# Designing a nanobody against pyridoxamine 5'-phosphate oxidase

The target is a bacterial pyridoxamine 5'-phosphate oxidase: MTQEQILQFINSNPACHLATVEGDQPRVRGMLAYRADSSGLIFHTGKAKALAKQILLNKHVEVCFNSPDTQIRVAGLAEIVEDLDLKKEIVEARPFMKPWIEKHGYDLFIVFRLTQCQAAVWTMATNFEPTRYQKIC

The starting nanobody, numbered sequentially rather than by an antibody scheme: QVQLAETGGGLVQPGGARTLSCAASESIQYFYSMGWYRQAPGKPRELVAEINFEGKKTYGDSLKGRFTISRDNAANTVNLQMNNLAPEDTALYYCNARVLDGDWLVDYWGQGTQVTVSS

Modelled complex:
Amino acid sequence: MTQEQILQFINSNPACHLATVEGDQPRVRGMLAYRADSSGLIFHTGKAKALAKQILLNKHVEVCFNSPDTQIRVAGLAEIVEDLDLKKEIVEARPFMKPWIEKHGYDLFIVFRLTQCQAAVWTMATNFEPTRYQKIC
Amino acid sequence: QVQLAETGGGLVQPGGARTLSCAASESIQYFYSMGWYRQAPGKPRELVAEINFEGKKTYGDSLKGRFTISRDNAANTVNLQMNNLAPEDTALYYCNARVLDGDWLVDYWGQGTQVTVSS
């Protein structure tokens, strides 16, 4: 798959699982990715969640996206984005976030970006092939 | 905390019809999705119908086009129209709502309403 095809796959399959590191312990949780393009992958979370502290202490993460027949893993560096205009853009695009913002406010709404992204594509046709990462952002 | 209340269950004859309704304690227009699941005794809970924030509807494989989900934002309800009911449709029917909690979808469930199709 090309870089463009990988990014389109991610935008079409935003439900994913994000791995972070807490000390020596891997941690993982479900995430709803916001956007993937050549500048990176955009996610959002709540400031009070453990994820937010974990990426501040160790920015190395990996995320797994799935369709019925395809899996794409993306390794990258998580960086918090301090941008109120981006937070407002996300809430406008995702109106189902409005109750959360009303209750908690924008200050507790954390946006982060994955950069230096390397992707690996899996299908049944490549099941026994070595995992190969390629740069996508 | 989102609270969901189902109504419309009861006893129905084979071939009959029934409408289930789910009222939410918060405005449903900002939910990611709402839907109906069912569970018969000794079986896993299964998807019946779901409608997302864009109005896209998804139905369980076993329904054969007999069920229709709809959303009424003015009434703040999600409804399931069930037609041509058969004994295999006997189950406890649960309302579900999915709400984004900062980064992930949280499921809320009603207590369920029993639909019994007597042979």
């Amino acid at each position: 798959m090309t870089q463009e095809q990988i990014l389109q796959f991610i935008n079409s399959n935003p439900a994913c699982h994000l791995a972070t590191v807490e000390g020596d312990q891997p941690r993982v949780r479900g995430m709803l990715a916001y956007r993937a393009d050549s500048s990176g992958l955009i996610f959002h979370t709540g400031k009070a969640k453990a994820l937010a502290k974990q990426i501040l202490l160790n920015k190395h993460v990996e995320v797994c996206f799935n369709s019925p027949d395809t899996q794409i893993r993306v390794a990258g560096l998580a960086e918090i984005v301090e941008d109120l205009d981006l937070k407002k853009e996300i809430v406008e695009a995702r109106p189902f976030m409005k109750p959360w913002i009303e209750k908690h406010g924008y200050d507790l709404f954390i946006v982060f970006r994955l950069t230096q992204c390397q992707a690996a594509v899996w299908t049944m046709a490549t099941n026994f092939e070595p995992t190969r990462y390629q740069k996508i952002c | 905390q989102v609270q969901l209340a189902e109504t419309g269950g009861g006893l129905v004859q084979p071939g009959g019809a029934r409408t289930l309704s789910c009222a939410a304690s918060e405005s449903i227009q900002y939910f990611y999705s709402m839907g109906w699941y069912r569970q018969a005794p000794g079986k896993p809970r299964e998807l019946v119908a779901e409608i997302n924030f864009e109005g896209k509807k998804t139905y369980g494989d076993s329904l054969k086009g007999r069920f229709t989900i709809s959303r009424d934002n003015a009434a703040n309800t999600v409804n399931l129209q069930m037609n041509n009911l058969a004994p295999e449709d006997t189950a406890l029917y649960y309302c579900n709502a999915r709400v984004l909690d900062g980064d992930w979808l949280v499921d809320y469930w009603g207590q369920g309403t029993q639909v019994t199709v007597s042979s």

Every structure and effect described here is predicted by computation, not measured.

## CDR3 and the surface around target Phe96 and Lys49

Which is predicted to bind more tightly, the starting nanobody or its L100E variant? The starting nanobody, by a wide margin. Binder Leu100, in CDR3, rests against target Leu32, Phe96 and Met97, whereas the glutamate design cannot be placed reliably. A charge is probably costly to bury among these nonpolar side chains. The starting sequence remains the template, the best design so far, on which each new one is built.

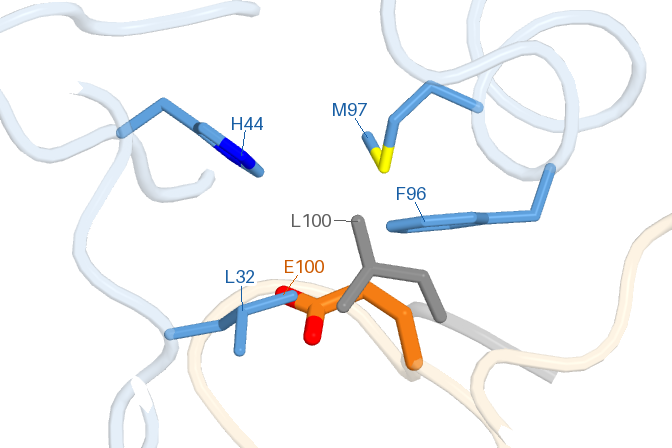
L100E beside target Leu32, His44, Phe96 and Met97, with the old side chain gray, the new one orange and target residues blue. Each close-up shows one of several predicted models, with close polar atoms joined by dashes; only those that persist from model to model count as bonds in the text.

Does D101N strengthen the binder's modelled hold on the target? No, it weakens it. Binder Asp101 forms a salt bridge and a backbone hydrogen bond with target Lys49, plus a hydrogen bond to target Trp100. Asparagine, similar in size but neutral, only grazes Lys49, which suggests that the charge matters.

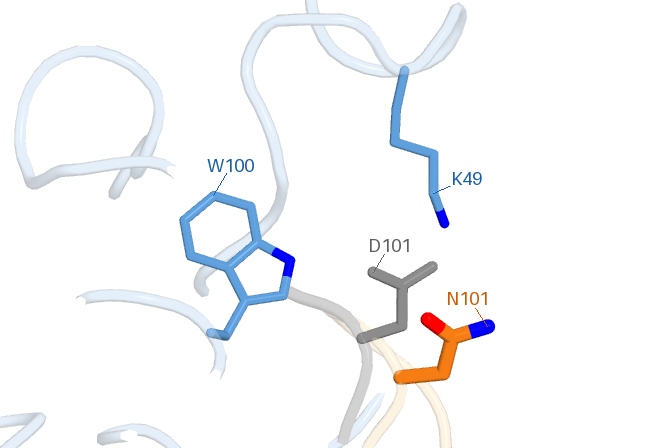
D101N beside target Lys49 and Trp100.

Is D103S predicted to be better than the template, worse or the same? Far worse. Binder Asp103 lies against target Met31, hydrogen-bonds to Thr45, pairs backbones with Leu32 and makes a second salt bridge to Lys49. With serine, no dependable binding mode emerges, perhaps because a short, neutral side chain cannot anchor the loop.

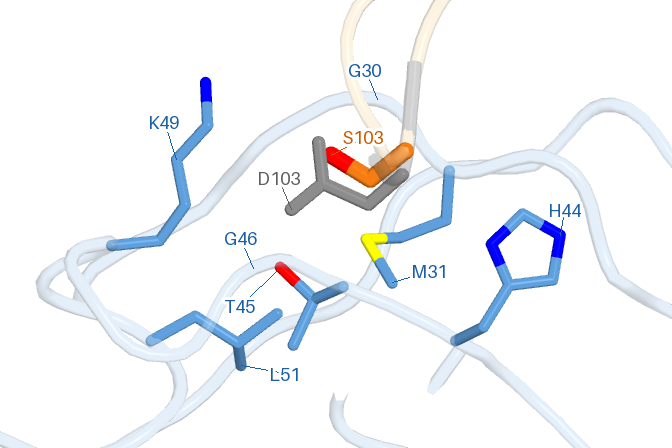
D103S among target residues including Met31, Thr45 and Lys49.

After D101S, is the nanobody expected to bind more or less avidly? Much less avidly. Where binder Asp101 engages target Lys49 and Trp100, the serine design has no trustworthy placement. Like asparagine, serine removes the charge, and its shorter reach may explain why it fares worse still.

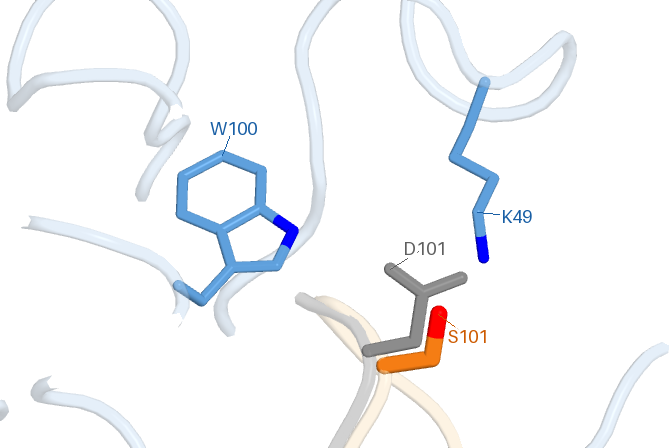
D101S beside target Lys49 and Trp100.

## The edge of CDR1

Compare F31M with the template: which has the tighter predicted binding? The F31M design. Binder residue 31 only brushes target Phe96, whether as phenylalanine or methionine, and neighboring binder Tyr30 loses its contact with target Pro95. The contacts do not explain the gain, but Met31 joins the template.

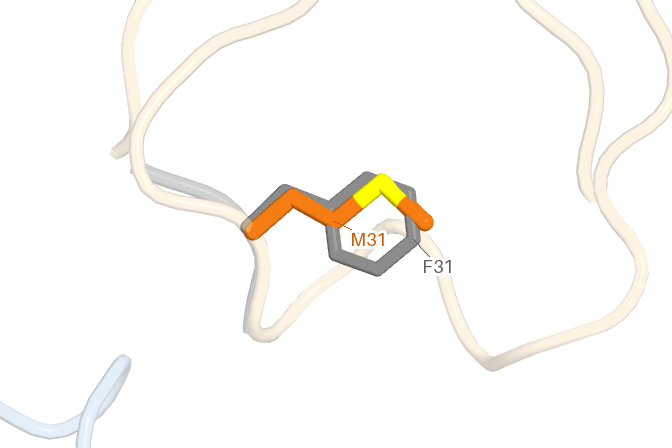
F31M, with no target residue near enough to be drawn.

## CDR3 near target His44

Does G102W improve predicted binding? Yes, it does. Binder Gly102 offers only a backbone hydrogen bond to target His44. Tryptophan keeps that bond and adds contacts with target Thr45, Gly46, Lys49, Met97, Trp100, His104, Leu108 and Phe109. Its broad ring appears to fill a largely nonpolar pocket between strand and helix residues.

The neighbors adjust too. Binder Leu100 leaves target Leu32 and gains a backbone hydrogen bond to target Trp100, while binder Asp101 trades its hydrogen bond to that tryptophan for packing. Trp102 is carried forward.

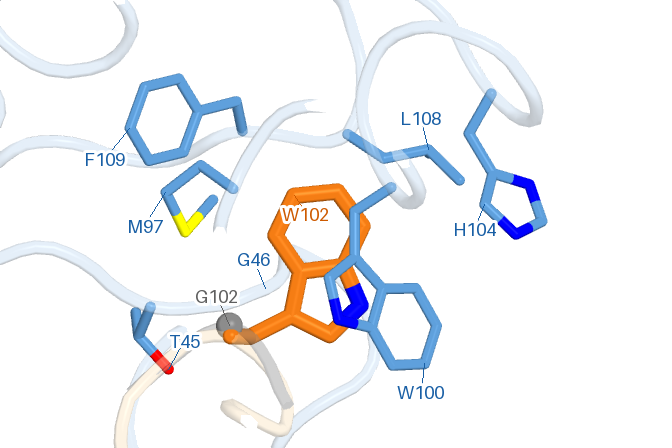
G102W among target Thr45, Gly46, Met97, Trp100, His104, Leu108 and Phe109.

Does L100F/W102L come out better, worse or the same in the prediction? Far worse than the new template. Binder Leu102 keeps the bond to target His44 but lies against only Thr45, Trp100 and Phe109. Binder Phe100 adds contacts with target Leu32 and His44, yet loses the backbone bond to target Trp100. An underfilled pocket is a plausible cause, though either substitution could be responsible.

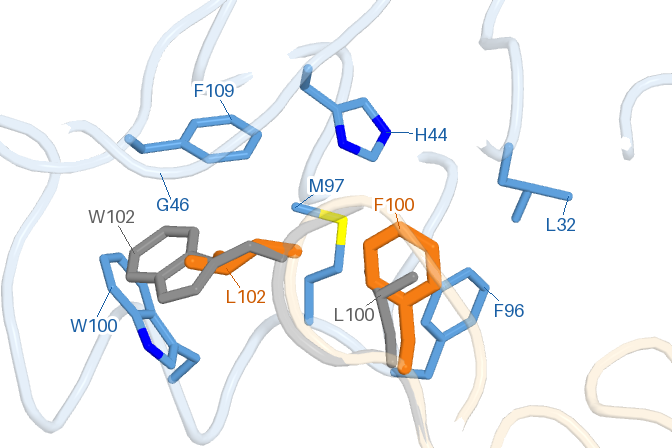
L100F/W102L with target residues including Leu32, His44, Phe96, Trp100 and Phe109.

## CDR1 and target Phe96

After M34V, is computed binding more or less avid? Apparently neither. Binder residue 34 makes no lasting target contact as methionine or valine, consistent with so little effect. The template keeps Met34.

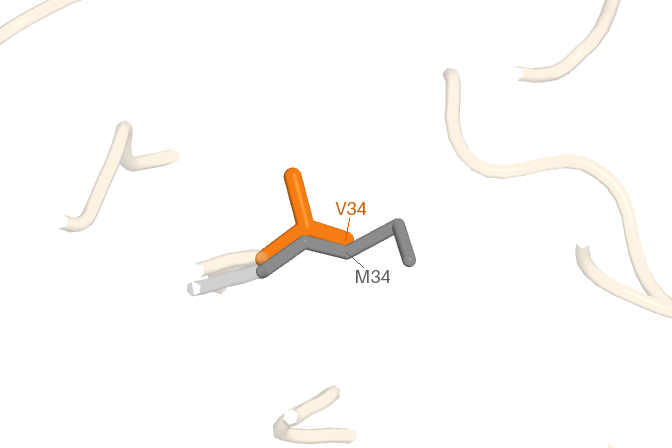
M34V, with no target residue close enough to show.

Which should bind more tightly according to the prediction, Y32L or the template? The template, by a long way. Both tyrosine and leucine at binder position 32 touch target Phe96, and binder Leu100 even regains target Leu32, so the contacts alone do not account for the drop. Tyrosine's flat ring may suit Phe96 better than a branched chain does.

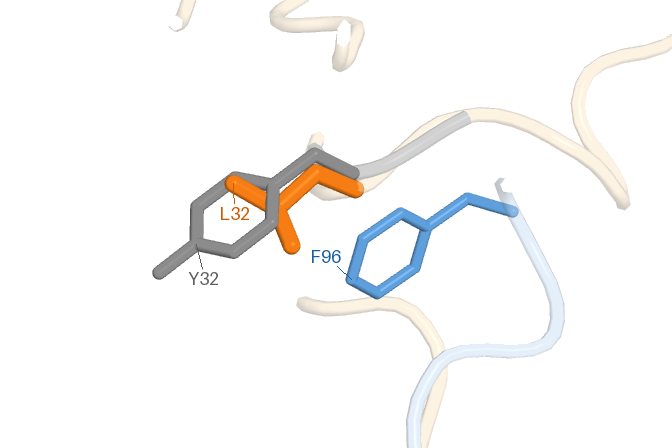
Y32L beside target Phe96.

## The loops across the target's strands and helices

Does D103H/W104Y tighten the modelled grip? No, it loosens it greatly. Binder His103 retains the hydrogen bonds to target Leu32 and Thr45 but lacks the salt bridge to Lys49, and binder Asp101 loses its backbone bond to that lysine. Binder Trp104 covers target Ala15, Gly30 and Met31, while the smaller tyrosine reaches only Gly30. Lost charge and lost surface may both contribute.

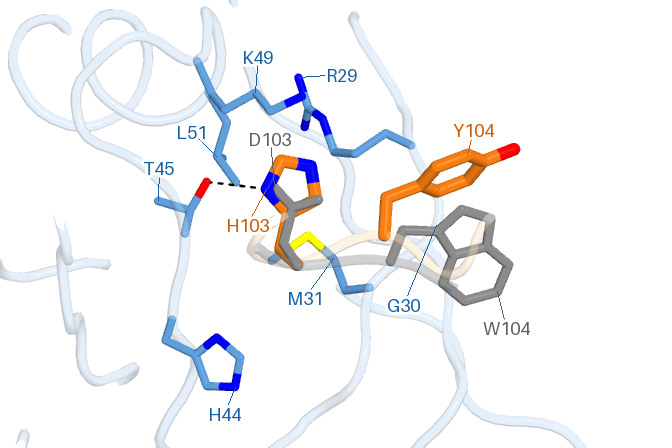
D103H/W104Y with target residues including Gly30, Met31, Thr45, Lys49 and Leu51.

Is predicted binding better, worse or unchanged with Y32F/L100W? Much worse. Binder Phe32 still meets target Phe96, and the tryptophan at binder position 100 adds target Leu32 and His44 to leucine's contacts. However, binder Asp103 loses its backbone pairing with target Leu32. The bulkier residue may push CDR3 out of line, although the missing tyrosine hydroxyl could also matter.

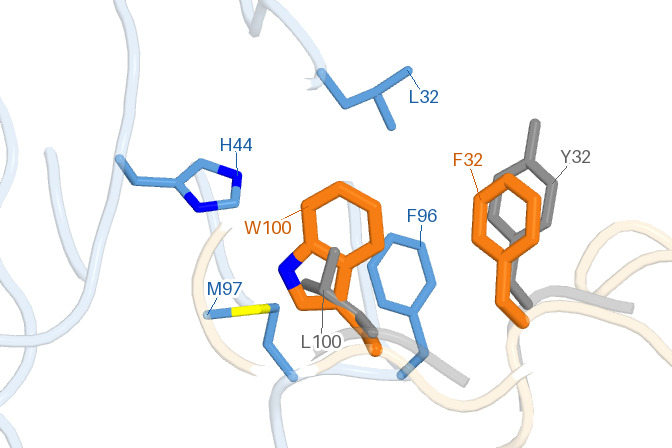
Y32F/L100W beside target Leu32, His44, Phe96 and Met97.

With Y32M, is the binder expected to hold on more or less avidly? Less avidly. Binder Met32 keeps tyrosine's contact with target Phe96 and also reaches target Leu32. The penalty is milder than with leucine, possibly because flexible methionine adapts better, but neither seems to replace the aromatic side chain.

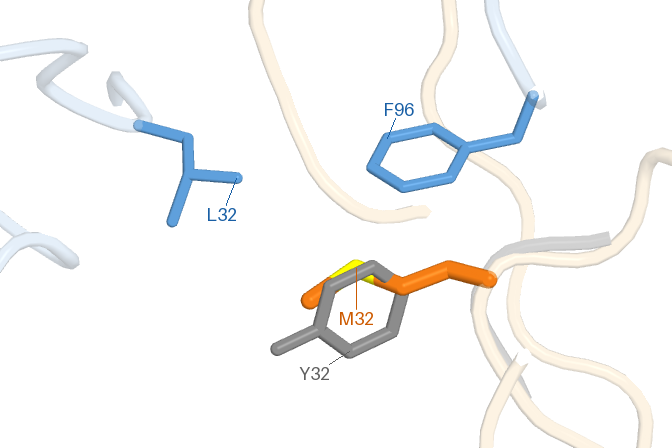
Y32M beside target Leu32 and Phe96.

Between F53N/D103S and the template, which is the tighter predicted binder? The template, by far. In CDR2, binder Phe53 lies against target Pro95 and Phe96, whereas asparagine merely skims Pro95. Binder Ser103 keeps the backbone pairing with target Leu32 but gives up the Thr45 hydrogen bond and Lys49 salt bridge. Binder Leu100 and Asp101 lose their backbone bonds to the target as well. D103S alone is very damaging in the starting sequence, so the share due to F53N is unclear.

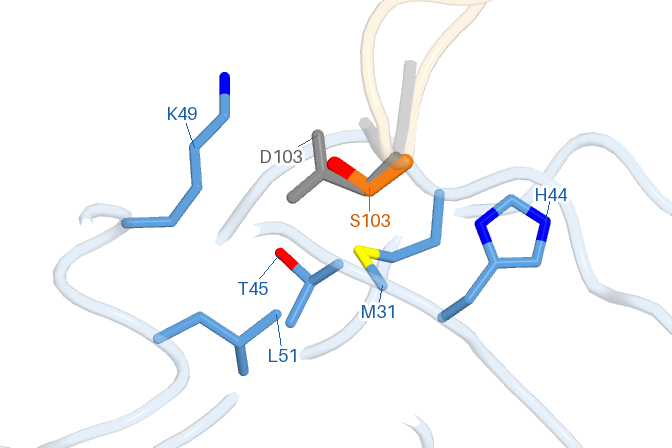
D103S beside target Met31, His44, Thr45, Lys49 and Leu51.

Does D103L strengthen predicted binding? No, it weakens it sharply, leaving no reliable arrangement of the complex. Leucine is roughly the size of binder Asp103, but its side chain can neither hydrogen-bond to target Thr45 nor pair with Lys49. Together with the serine and histidine designs, this points to a need for the carboxylate.

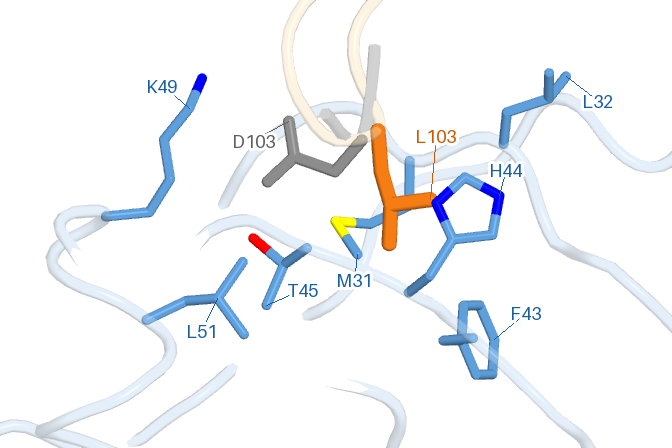
D103L laid onto the template's pose, with target residues including Met31, Leu32, Thr45 and Lys49.

Is R98K/L105F computed to bind better than the template, worse or the same? Better. Neither binder Arg98 nor Leu105 has a persistent target contact, and Lys98 has none either. Binder Phe105, however, settles against target Leu32, which binder Tyr32 and Leu100 now touch too. A more complete nonpolar cluster may explain the gain, though an indirect effect of Lys98 cannot be excluded. Both CDR3 substitutions are kept.

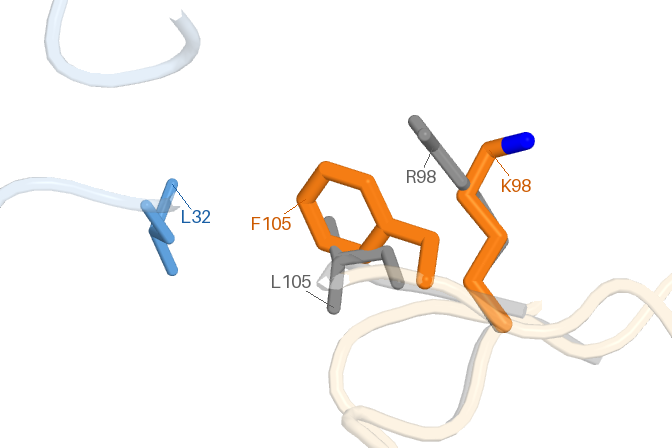
R98K/L105F with target Leu32.

## The whole interface

The best design overall carries F31M/R98K/G102W/L105F. Its interface is modelled with confidence, and it is predicted to bind far better than the starting nanobody.

Its sequence is: QVQLAETGGGLVQPGGARTLSCAASESIQYMYSMGWYRQAPGKPRELVAEINFEGKKTYGDSLKGRFTISRDNAANTVNLQMNNLAPEDTALYYCNAKVLDWDWFVDYWGQGTQVTVSS

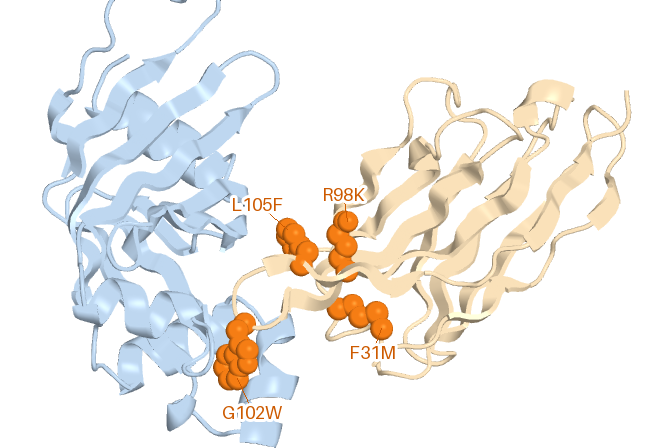
The final complex, with the target pale blue, the binder pale orange and side chains that differ from the start as orange spheres.

The predictions favor an interface carried mainly by CDR3. Tryptophan at binder position 102 fills the pocket lined by target Met97, Trp100, Leu108 and Phe109. Aspartates at binder positions 101 and 103 flank it, both pairing with target Lys49. Leucine is preferred at binder position 100 and tyrosine at 32, each against target Leu32 and Phe96.

Aromatic residues at binder positions 53, 104 and 105 supply further packing, though their value is seen only in paired substitutions. Binder Met31 is favored for no evident structural reason.

The predictions argue against neutralizing either aspartate, putting a negative charge at binder position 100 or making position 32 aliphatic. More tentatively, they also disfavor a bulky ring at binder position 100 and a smaller side chain at 102.